# Substitutions in a nanobody against an HPr-related protein

The site on this target, an HPr-related phosphotransferase system protein from Lentisphaera, posed a problem of mixed chemistry. Leucine, isoleucine and methionine lay beside charged and polar groups, so a binder had to cover a greasy patch without stranding its neighbors' hydrogen bonds.

Target sequence: MNRQIKVTVSNEYGLHARPAAMIVRALGDFESEVLLKTDSEEANCRNILDLMSLAAACGQELDIHANGPDSEDAINKLKDLFESKFGE

Starting nanobody: EVQLVESGGGLVQTGGSLRLSCTASGSISSFKAMGWYRQVPGTQYELVAGITSGGRTDYEDSVKGRFTISRDNAKNTLYLQMNSLKPEDTGMYYCAGILRGEPDLSWGQGTQVTVSS

Predicted structure:
Amino acid sequence: MNRQIKVTVSNEYGLHARPAAMIVRALGDFESEVLLKTDSEEANCRNILDLMSLAAACGQELDIHANGPDSEDAINKLKDLFESKFGE
Amino acid sequence: EVQLVESGGGLVQTGGSLRLSCTASGSISSFKAMGWYRQVPGTQYELVAGITSGGRTDYEDSVKGRFTISRDNAKNTLYLQMNSLKPEDTGMYYCAGILRGEPDLSWGQGTQVTVSS
Repeated sequence: MNRQIKVTVSNEYGLHARPAAMIVRALGDFESEVLLKTDSEEANCRNILDLMSLAAACGQELDIHANGPDSEDAINKLKDLFESKFGE
Repeated sequence: EVQLVESGGGLVQTGGSLRLSCTASGSISSFKAMGWYRQVPGTQYELVAGITSGGRTDYEDSVKGRFTISRDNAKNTLYLQMNSLKPEDTGMYYCAGILRGEPDLSWGQGTQVTVSS
């Protein structure tokens, strides 16, 4: 099942190693494939280096795409991380 | 297929330094990002330091200020300079990278770092 939402990077330093690691850890309980997408790039949310390579800055909008049996729950988990600014 | 081979691990006393090297069989400029992961006994793999193709670096909090990641594109080599080593830094260190269009990391075989008290 495919799910898609938009999120905004709102933590000051953007999608650096710590937020990327939090995303990867959050997906450890889920089976769905999850991508973050910009206008020009996409990153596998299970891969810290791929997430960092997006170089997403504070204020940037991203799309979260999830495909799998638990896609809705996986997306909601990630949405909560973005909304809480990754505790930063 | 790009192969990554680590070297430079070993035994060192607390407070000492080591420099890890990771040589690629192909151009390291093909990676969108590269980094060093470690597995400390009893834990999962953790990214210790990363560097993007644009040159941005980032570090795990416990190593910030002590470790420096760098690369030399001409030598196809990624480095990790580890200073002020602590017993907690003991673990297997892996070079890793992500290529454009690839869903998974490329991994090296690892090099052991052991820090004695």

Numbering is sequential along each chain and follows no antibody scheme. All structures, and all verdicts on binding, were computed rather than measured. Each mutant was built on the running best and compared with it.

In the starting model, the binder's Ala33, Tyr37, Leu47, Ile98 and Leu105 surrounded target Leu49. Binder Lys32 and Asp61 formed salt bridges with target Asp50 and Arg18, respectively.

## D58F + A96G

For D58F + A96G, the predicted outcome was a loss of affinity. Binder Asp58, in CDR2, had hydrogen-bonded to target His16 and the backbone of Ala17, which phenylalanine's ring cannot do. Ala96, in CDR3, had only grazed target Leu49. The mutant could not be placed reliably, and the substitutions' effects could not be separated.

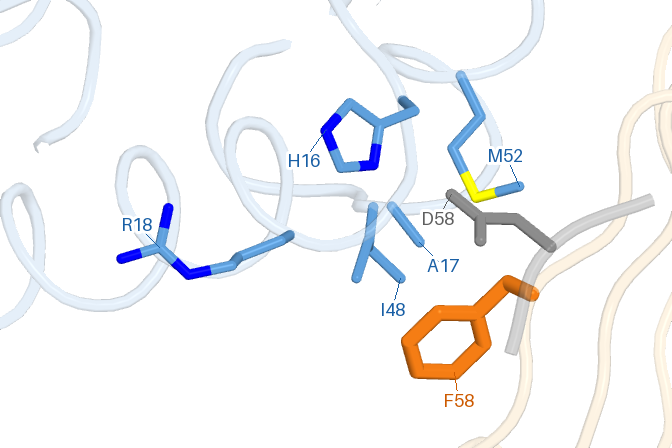
D58F near target His16, Ala17 and Arg18, with the old side chain gray, the new one orange and target residues blue. Only one of the repeated predictions is pictured each time, with dashes for its possible hydrogen bonds; a bond that most other predictions lack is treated as absent in the text.

## A33P + L105Y

If A33P + L105Y were made, binding would probably be severely compromised. Binder Ala33 (CDR1) had rested against target Leu49, and Leu105 (CDR3) against Asn47 and Leu49. No dependable bound model emerged. Proline may have strained the backbone, or tyrosine may have been too bulky.

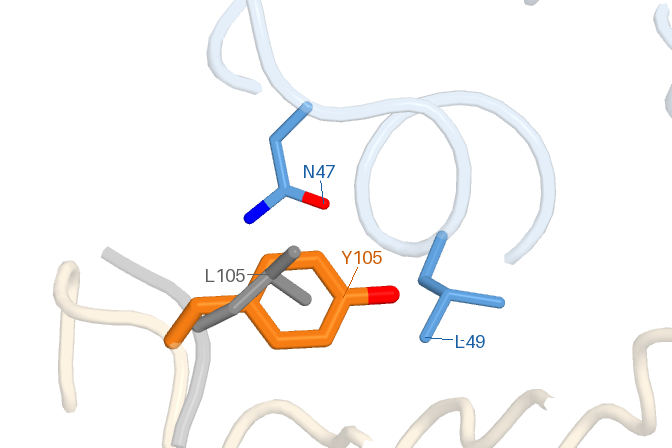
L105Y beside target Asn47 and Leu49, with the mutant laid onto the earlier design's pose.

## T52I

The predicted effect of T52I on binding was favorable. In CDR2, threonine had merely brushed the target's helical Met52 and Ser53, whereas isoleucine settled against both. A larger, nonpolar side chain plausibly covered the methionine better. This mutant became the running best.

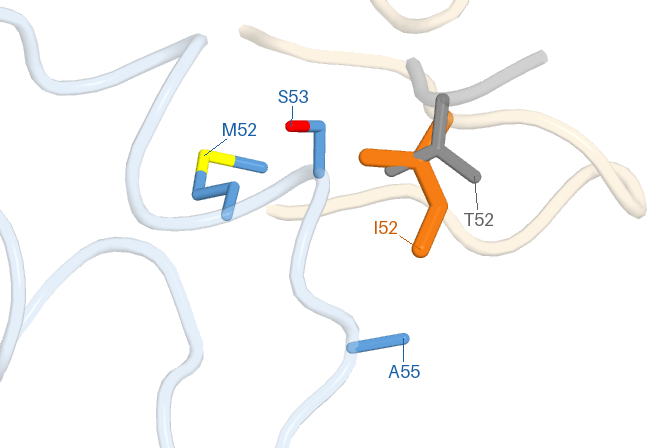
T52I with target Met52, Ser53 and Ala55.

## G35Y + R56S

In the modelling, G35Y + R56S appeared to compromise binding badly. Binder Gly35 (CDR1) had lain just within reach of target Leu49, and Arg56 (CDR2) had skimmed target Leu15, Met52 and Ala55. The mutant's placement was uncertain. A ring in place of glycine may have crowded the interface, although neither substitution was tested alone.

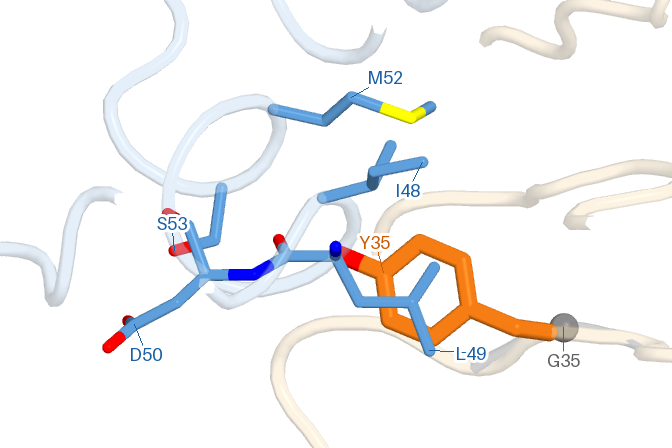
G35Y near target Ile48, Leu49 and Met52, with the mutant superimposed on the earlier design's pose.

## D58L

After D58L, the binder was predicted to show a large loss in affinity relative to the running best, and it had no convincing bound arrangement. Leucine has roughly aspartate's shape but cannot accept hydrogen bonds from target His16 or the Ala17 backbone. As a lone substitution, it suggested that the carboxylate mattered beyond the space it filled.

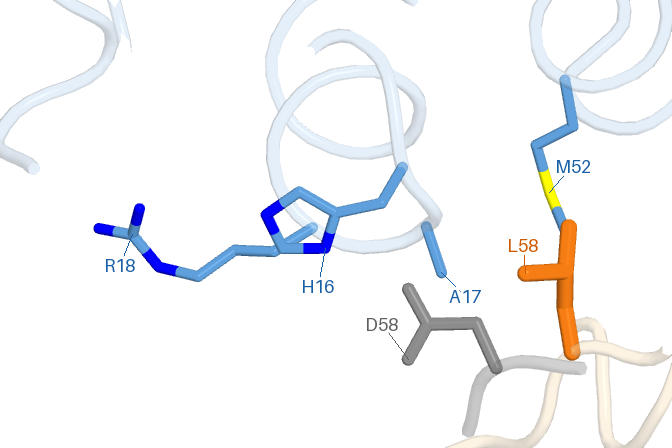
D58L with target His16, Ala17 and Arg18.

## G50Y + D58T

Benchmarked against the running best, the G50Y + D58T mutant ranked far lower for predicted binding. Binder Gly50, in CDR2, had lightly touched target Leu49 and Met52, perhaps leaving no room for tyrosine. Threonine, though polar, lacks the charge and reach that Asp58 had offered target His16 and Ala17. With no trustworthy model of the complex, either explanation remained possible.

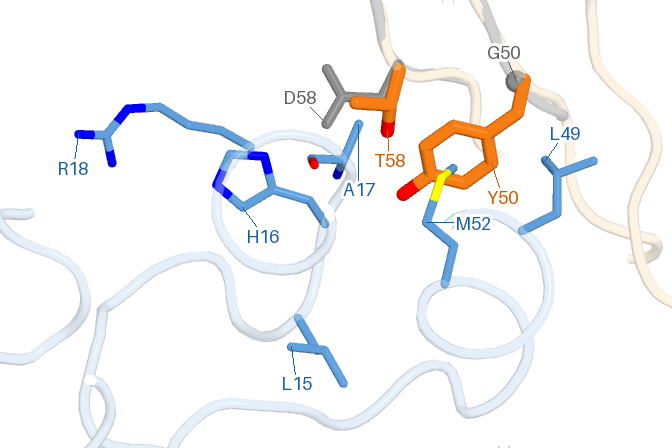
G50Y + D58T near target His16, Ala17, Leu49 and Met52, overlaid on the earlier design's pose.

## I98V + P103S

I98V + P103S gave a predicted gain of affinity. In CDR3, valine preserved isoleucine's contacts with target Leu49 and Asp50. Pro103 had only grazed target Asn44 in the running best, while serine hydrogen-bonded to target Asp50 and, through its backbone, to Asn47. Serine supplies a hydroxyl and a backbone NH that proline lacks, which may explain the gain, though valine could have contributed. Both were carried forward.

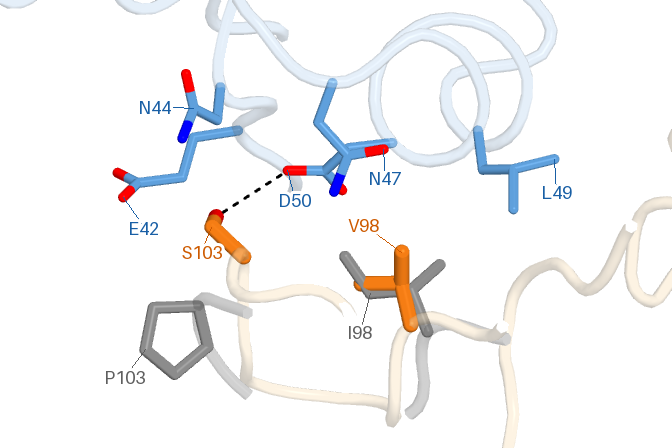
I98V + P103S with target Asn44, Asn47, Leu49 and Asp50.

## A33L + L105S

Were A33L + L105S introduced, binding would probably be greatly weakened. Both binder positions had leaned on target Leu49, and Leu105 also on Asn47. The mutant found no reliable fit. Leucine may have overfilled alanine's space, or serine may have been too short to engage Asn47.

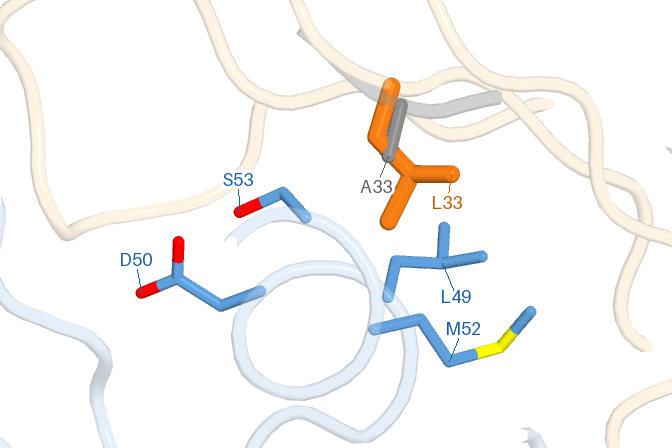
A33L with target Leu49, Asp50, Met52 and Ser53.

## I52T

The computed effect of the reversion I52T was detrimental. Threonine still lay against target Met52, as isoleucine had, but binder Ser103 lost its hydrogen bond to target Asp50. The local contacts did not explain the drop, though it agreed with the earlier preference for isoleucine.

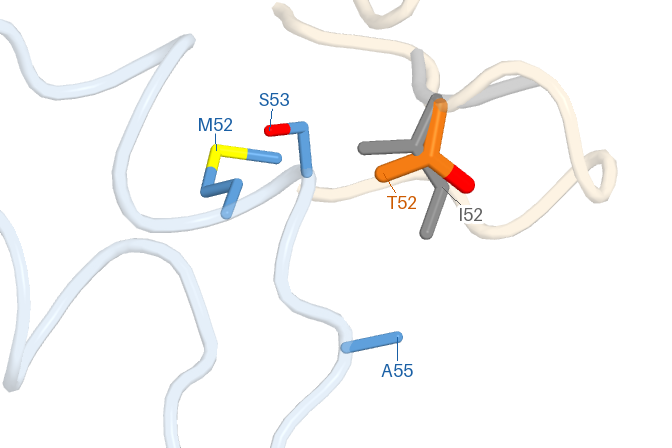
I52T beside target Met52, Ser53 and Ala55.

## D58G + V98R

D58G + V98R appeared, by prediction, to compromise binding heavily. Glycine removed the binder side chain that had bonded to target His16 and Ala17. Arginine put a long, charged group where Val98 had met target Leu49 and Asp50. It might in principle have paired with that aspartate, but the complex was too uncertain to show this or to apportion the loss.

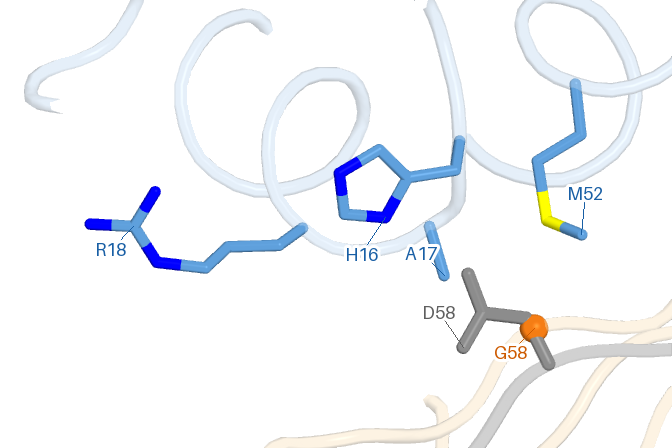
D58G with target His16, Ala17 and Arg18.

## A96Y + S103A

With A96Y + S103A, the binder was expected to fall far below the running best in affinity. Tyrosine made only glancing contact with target Asn47 and Leu49, little more than alanine had. Ala103 lost serine's hydrogen bonds to target Asn47 and Asp50, and binder Leu105 came away from Leu49. The added bulk, the missing hydroxyl or both may have unsettled CDR3.

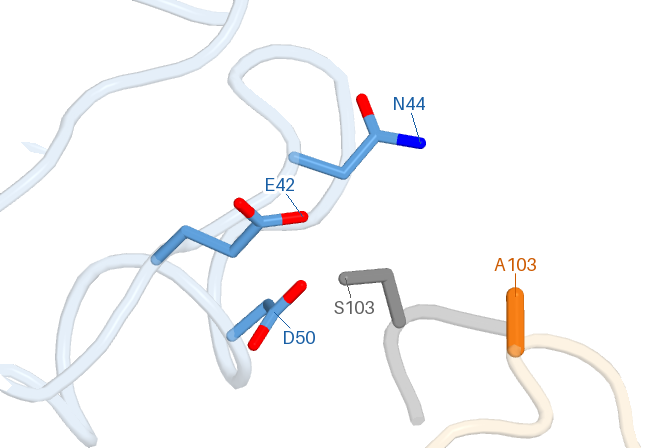
S103A near target Glu42, Asn44 and Asp50.

## S29T + L105N

Against the running best, S29T + L105N ranked far higher for predicted binding. Binder position 29, in CDR1, made no lasting target contact with either residue. Asn105 traded leucine's packing against target Asn47 and Leu49 for a hydrogen bond to Asn47. Binder Ser103 also gained a backbone hydrogen bond to target Asn44 and lost its bond to Asp50.

An amide seemed well matched to the target's asparagine, although S29T could have acted indirectly. The pair joined the running best.

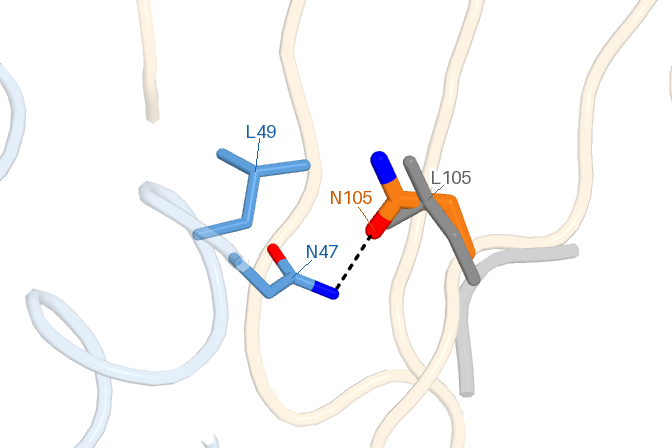
L105N with target Asn47 and Leu49.

## T57K + D104E

For T57K + D104E, the prediction was essentially no change in affinity. Binder position 57, in CDR2, stayed clear of the target. In CDR3, Glu104 hydrogen-bonded to Asn44 on a target strand just as aspartate had, so either carboxylate apparently served. Neither substitution was kept.

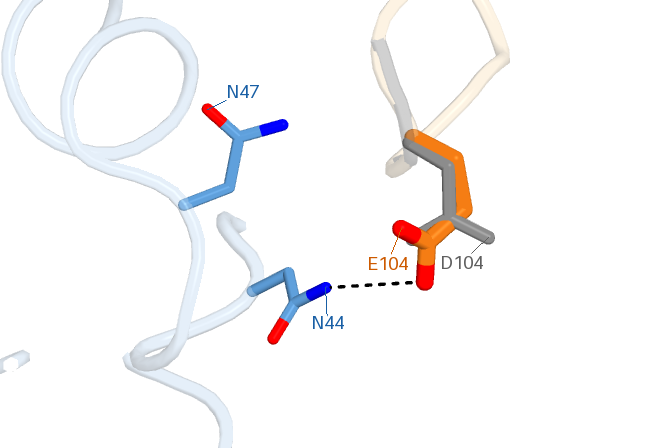
D104E with target Asn44 and Asn47.

## I28L + S53A

If I28L + S53A were made, binding would probably be almost untouched. Binder positions 28 (CDR1) and 53 (CDR2) had no persistent target contact before or after, consistent with their tolerating mild changes. The running best stood.

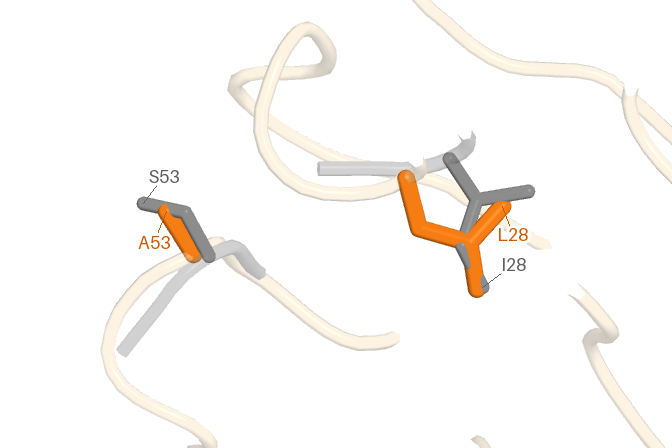
I28L + S53A, with no target residue close enough to draw.

## S30N + S53A

The modelled effect of S30N + S53A was about neutral. Neither the binder's serines, in CDR1 and CDR2, nor their replacements engaged the target steadily, and the pair was not retained.

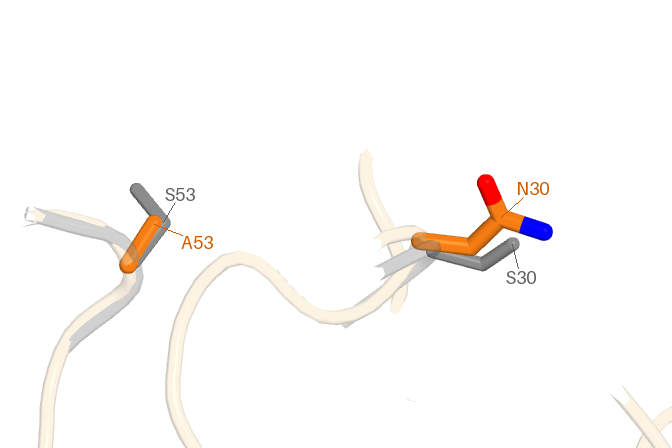
S30N + S53A, with no target residue near enough to show.

## S30N

S30N alone also appeared neutral for predicted binding and was set aside. Like serine, the new amide found no steady partner on the target. This made it unlikely that opposing effects had cancelled in the preceding mutant.

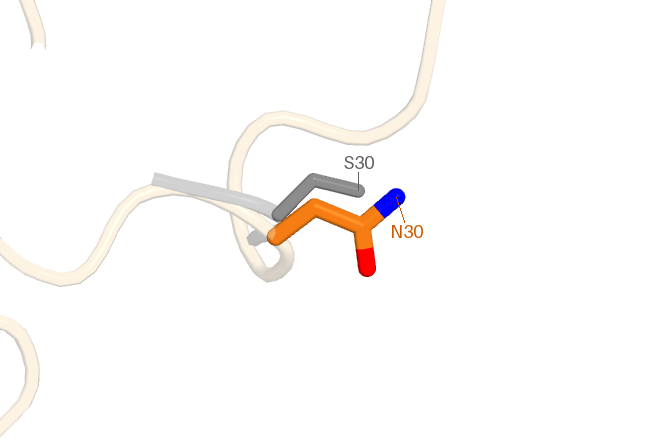
S30N, with no target residue within drawing range.

## I52E + D58E

After I52E + D58E, the binder was predicted to lose much affinity relative to the running best. Glu52 scarcely reached target Met52, where isoleucine had sat snugly. Glu58 lay against target Ala17 and Met52 but lost aspartate's hydrogen bonds to His16 and the Ala17 backbone. Binder Ser103 also lost its backbone bond to target Asn44. A charge beside methionine and an overlong carboxylate were both plausible causes.

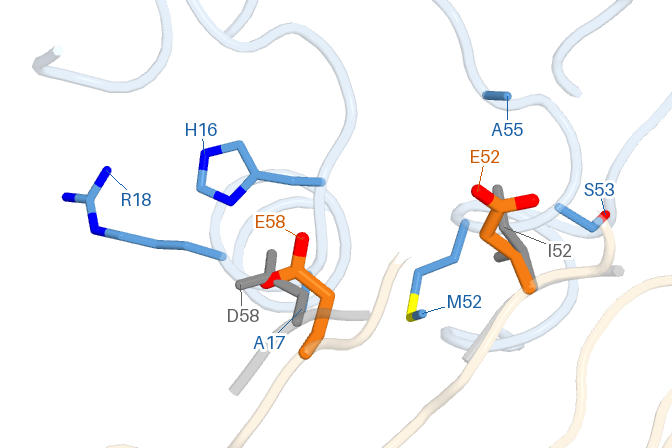
I52E + D58E with target His16, Ala17, Met52 and Ser53.

## The resulting design

The best design overall carried S29T + T52I + I98V + P103S + L105N. Its predicted binding was far better than the starting nanobody's, and its interface was modelled with confidence.

Final sequence: EVQLVESGGGLVQTGGSLRLSCTASGSITSFKAMGWYRQVPGTQYELVAGIISGGRTDYEDSVKGRFTISRDNAKNTLYLQMNSLKPEDTGMYYCAGVLRGESDNSWGQGTQVTVSS

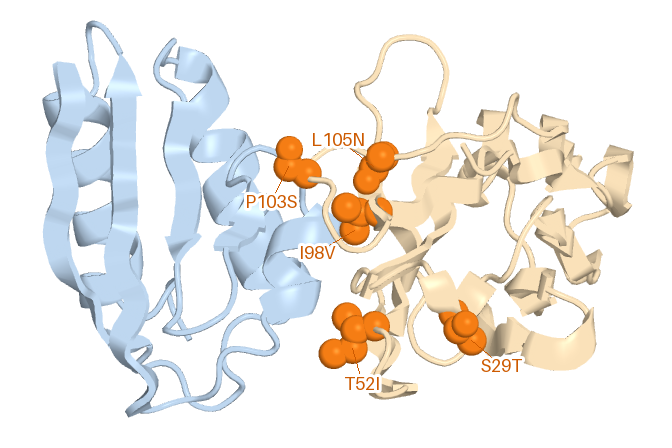
The final complex, with the target pale blue, the binder pale orange and side chains that differ from the start as orange spheres.

## What this target wanted from a binder

The predictions favored nonpolar cover for the target's helical patch. Binder Ala33, Tyr37, Leu47 and Val98 enclosed target Leu49, with Leu47 also reaching Ile48. Against target Met52, isoleucine at binder position 52 was preferred to threonine.

Around that patch, they favored precisely placed polar groups. Binder Asp58 bonded to target His16 and the Ala17 backbone, and every mutant that replaced it fared worse, even with glutamate. Binder Lys32, never varied, kept its salt bridge with target Asp50. In CDR3, the backbone of Ser103, a carboxylate at 104 and the amide of Asn105 engaged target Asn44 and Asn47.

Besides losing Asp58, the changes to avoid appeared to be tyrosine at the small binder positions 35, 50 and 96, proline or leucine at 33, charge at 52 or 98, alanine at 103, and tyrosine or serine at 105. These warnings came from paired substitutions and remained tentative individually. Substitutions at binder positions 28, 30, 53 and 57 made little predicted difference.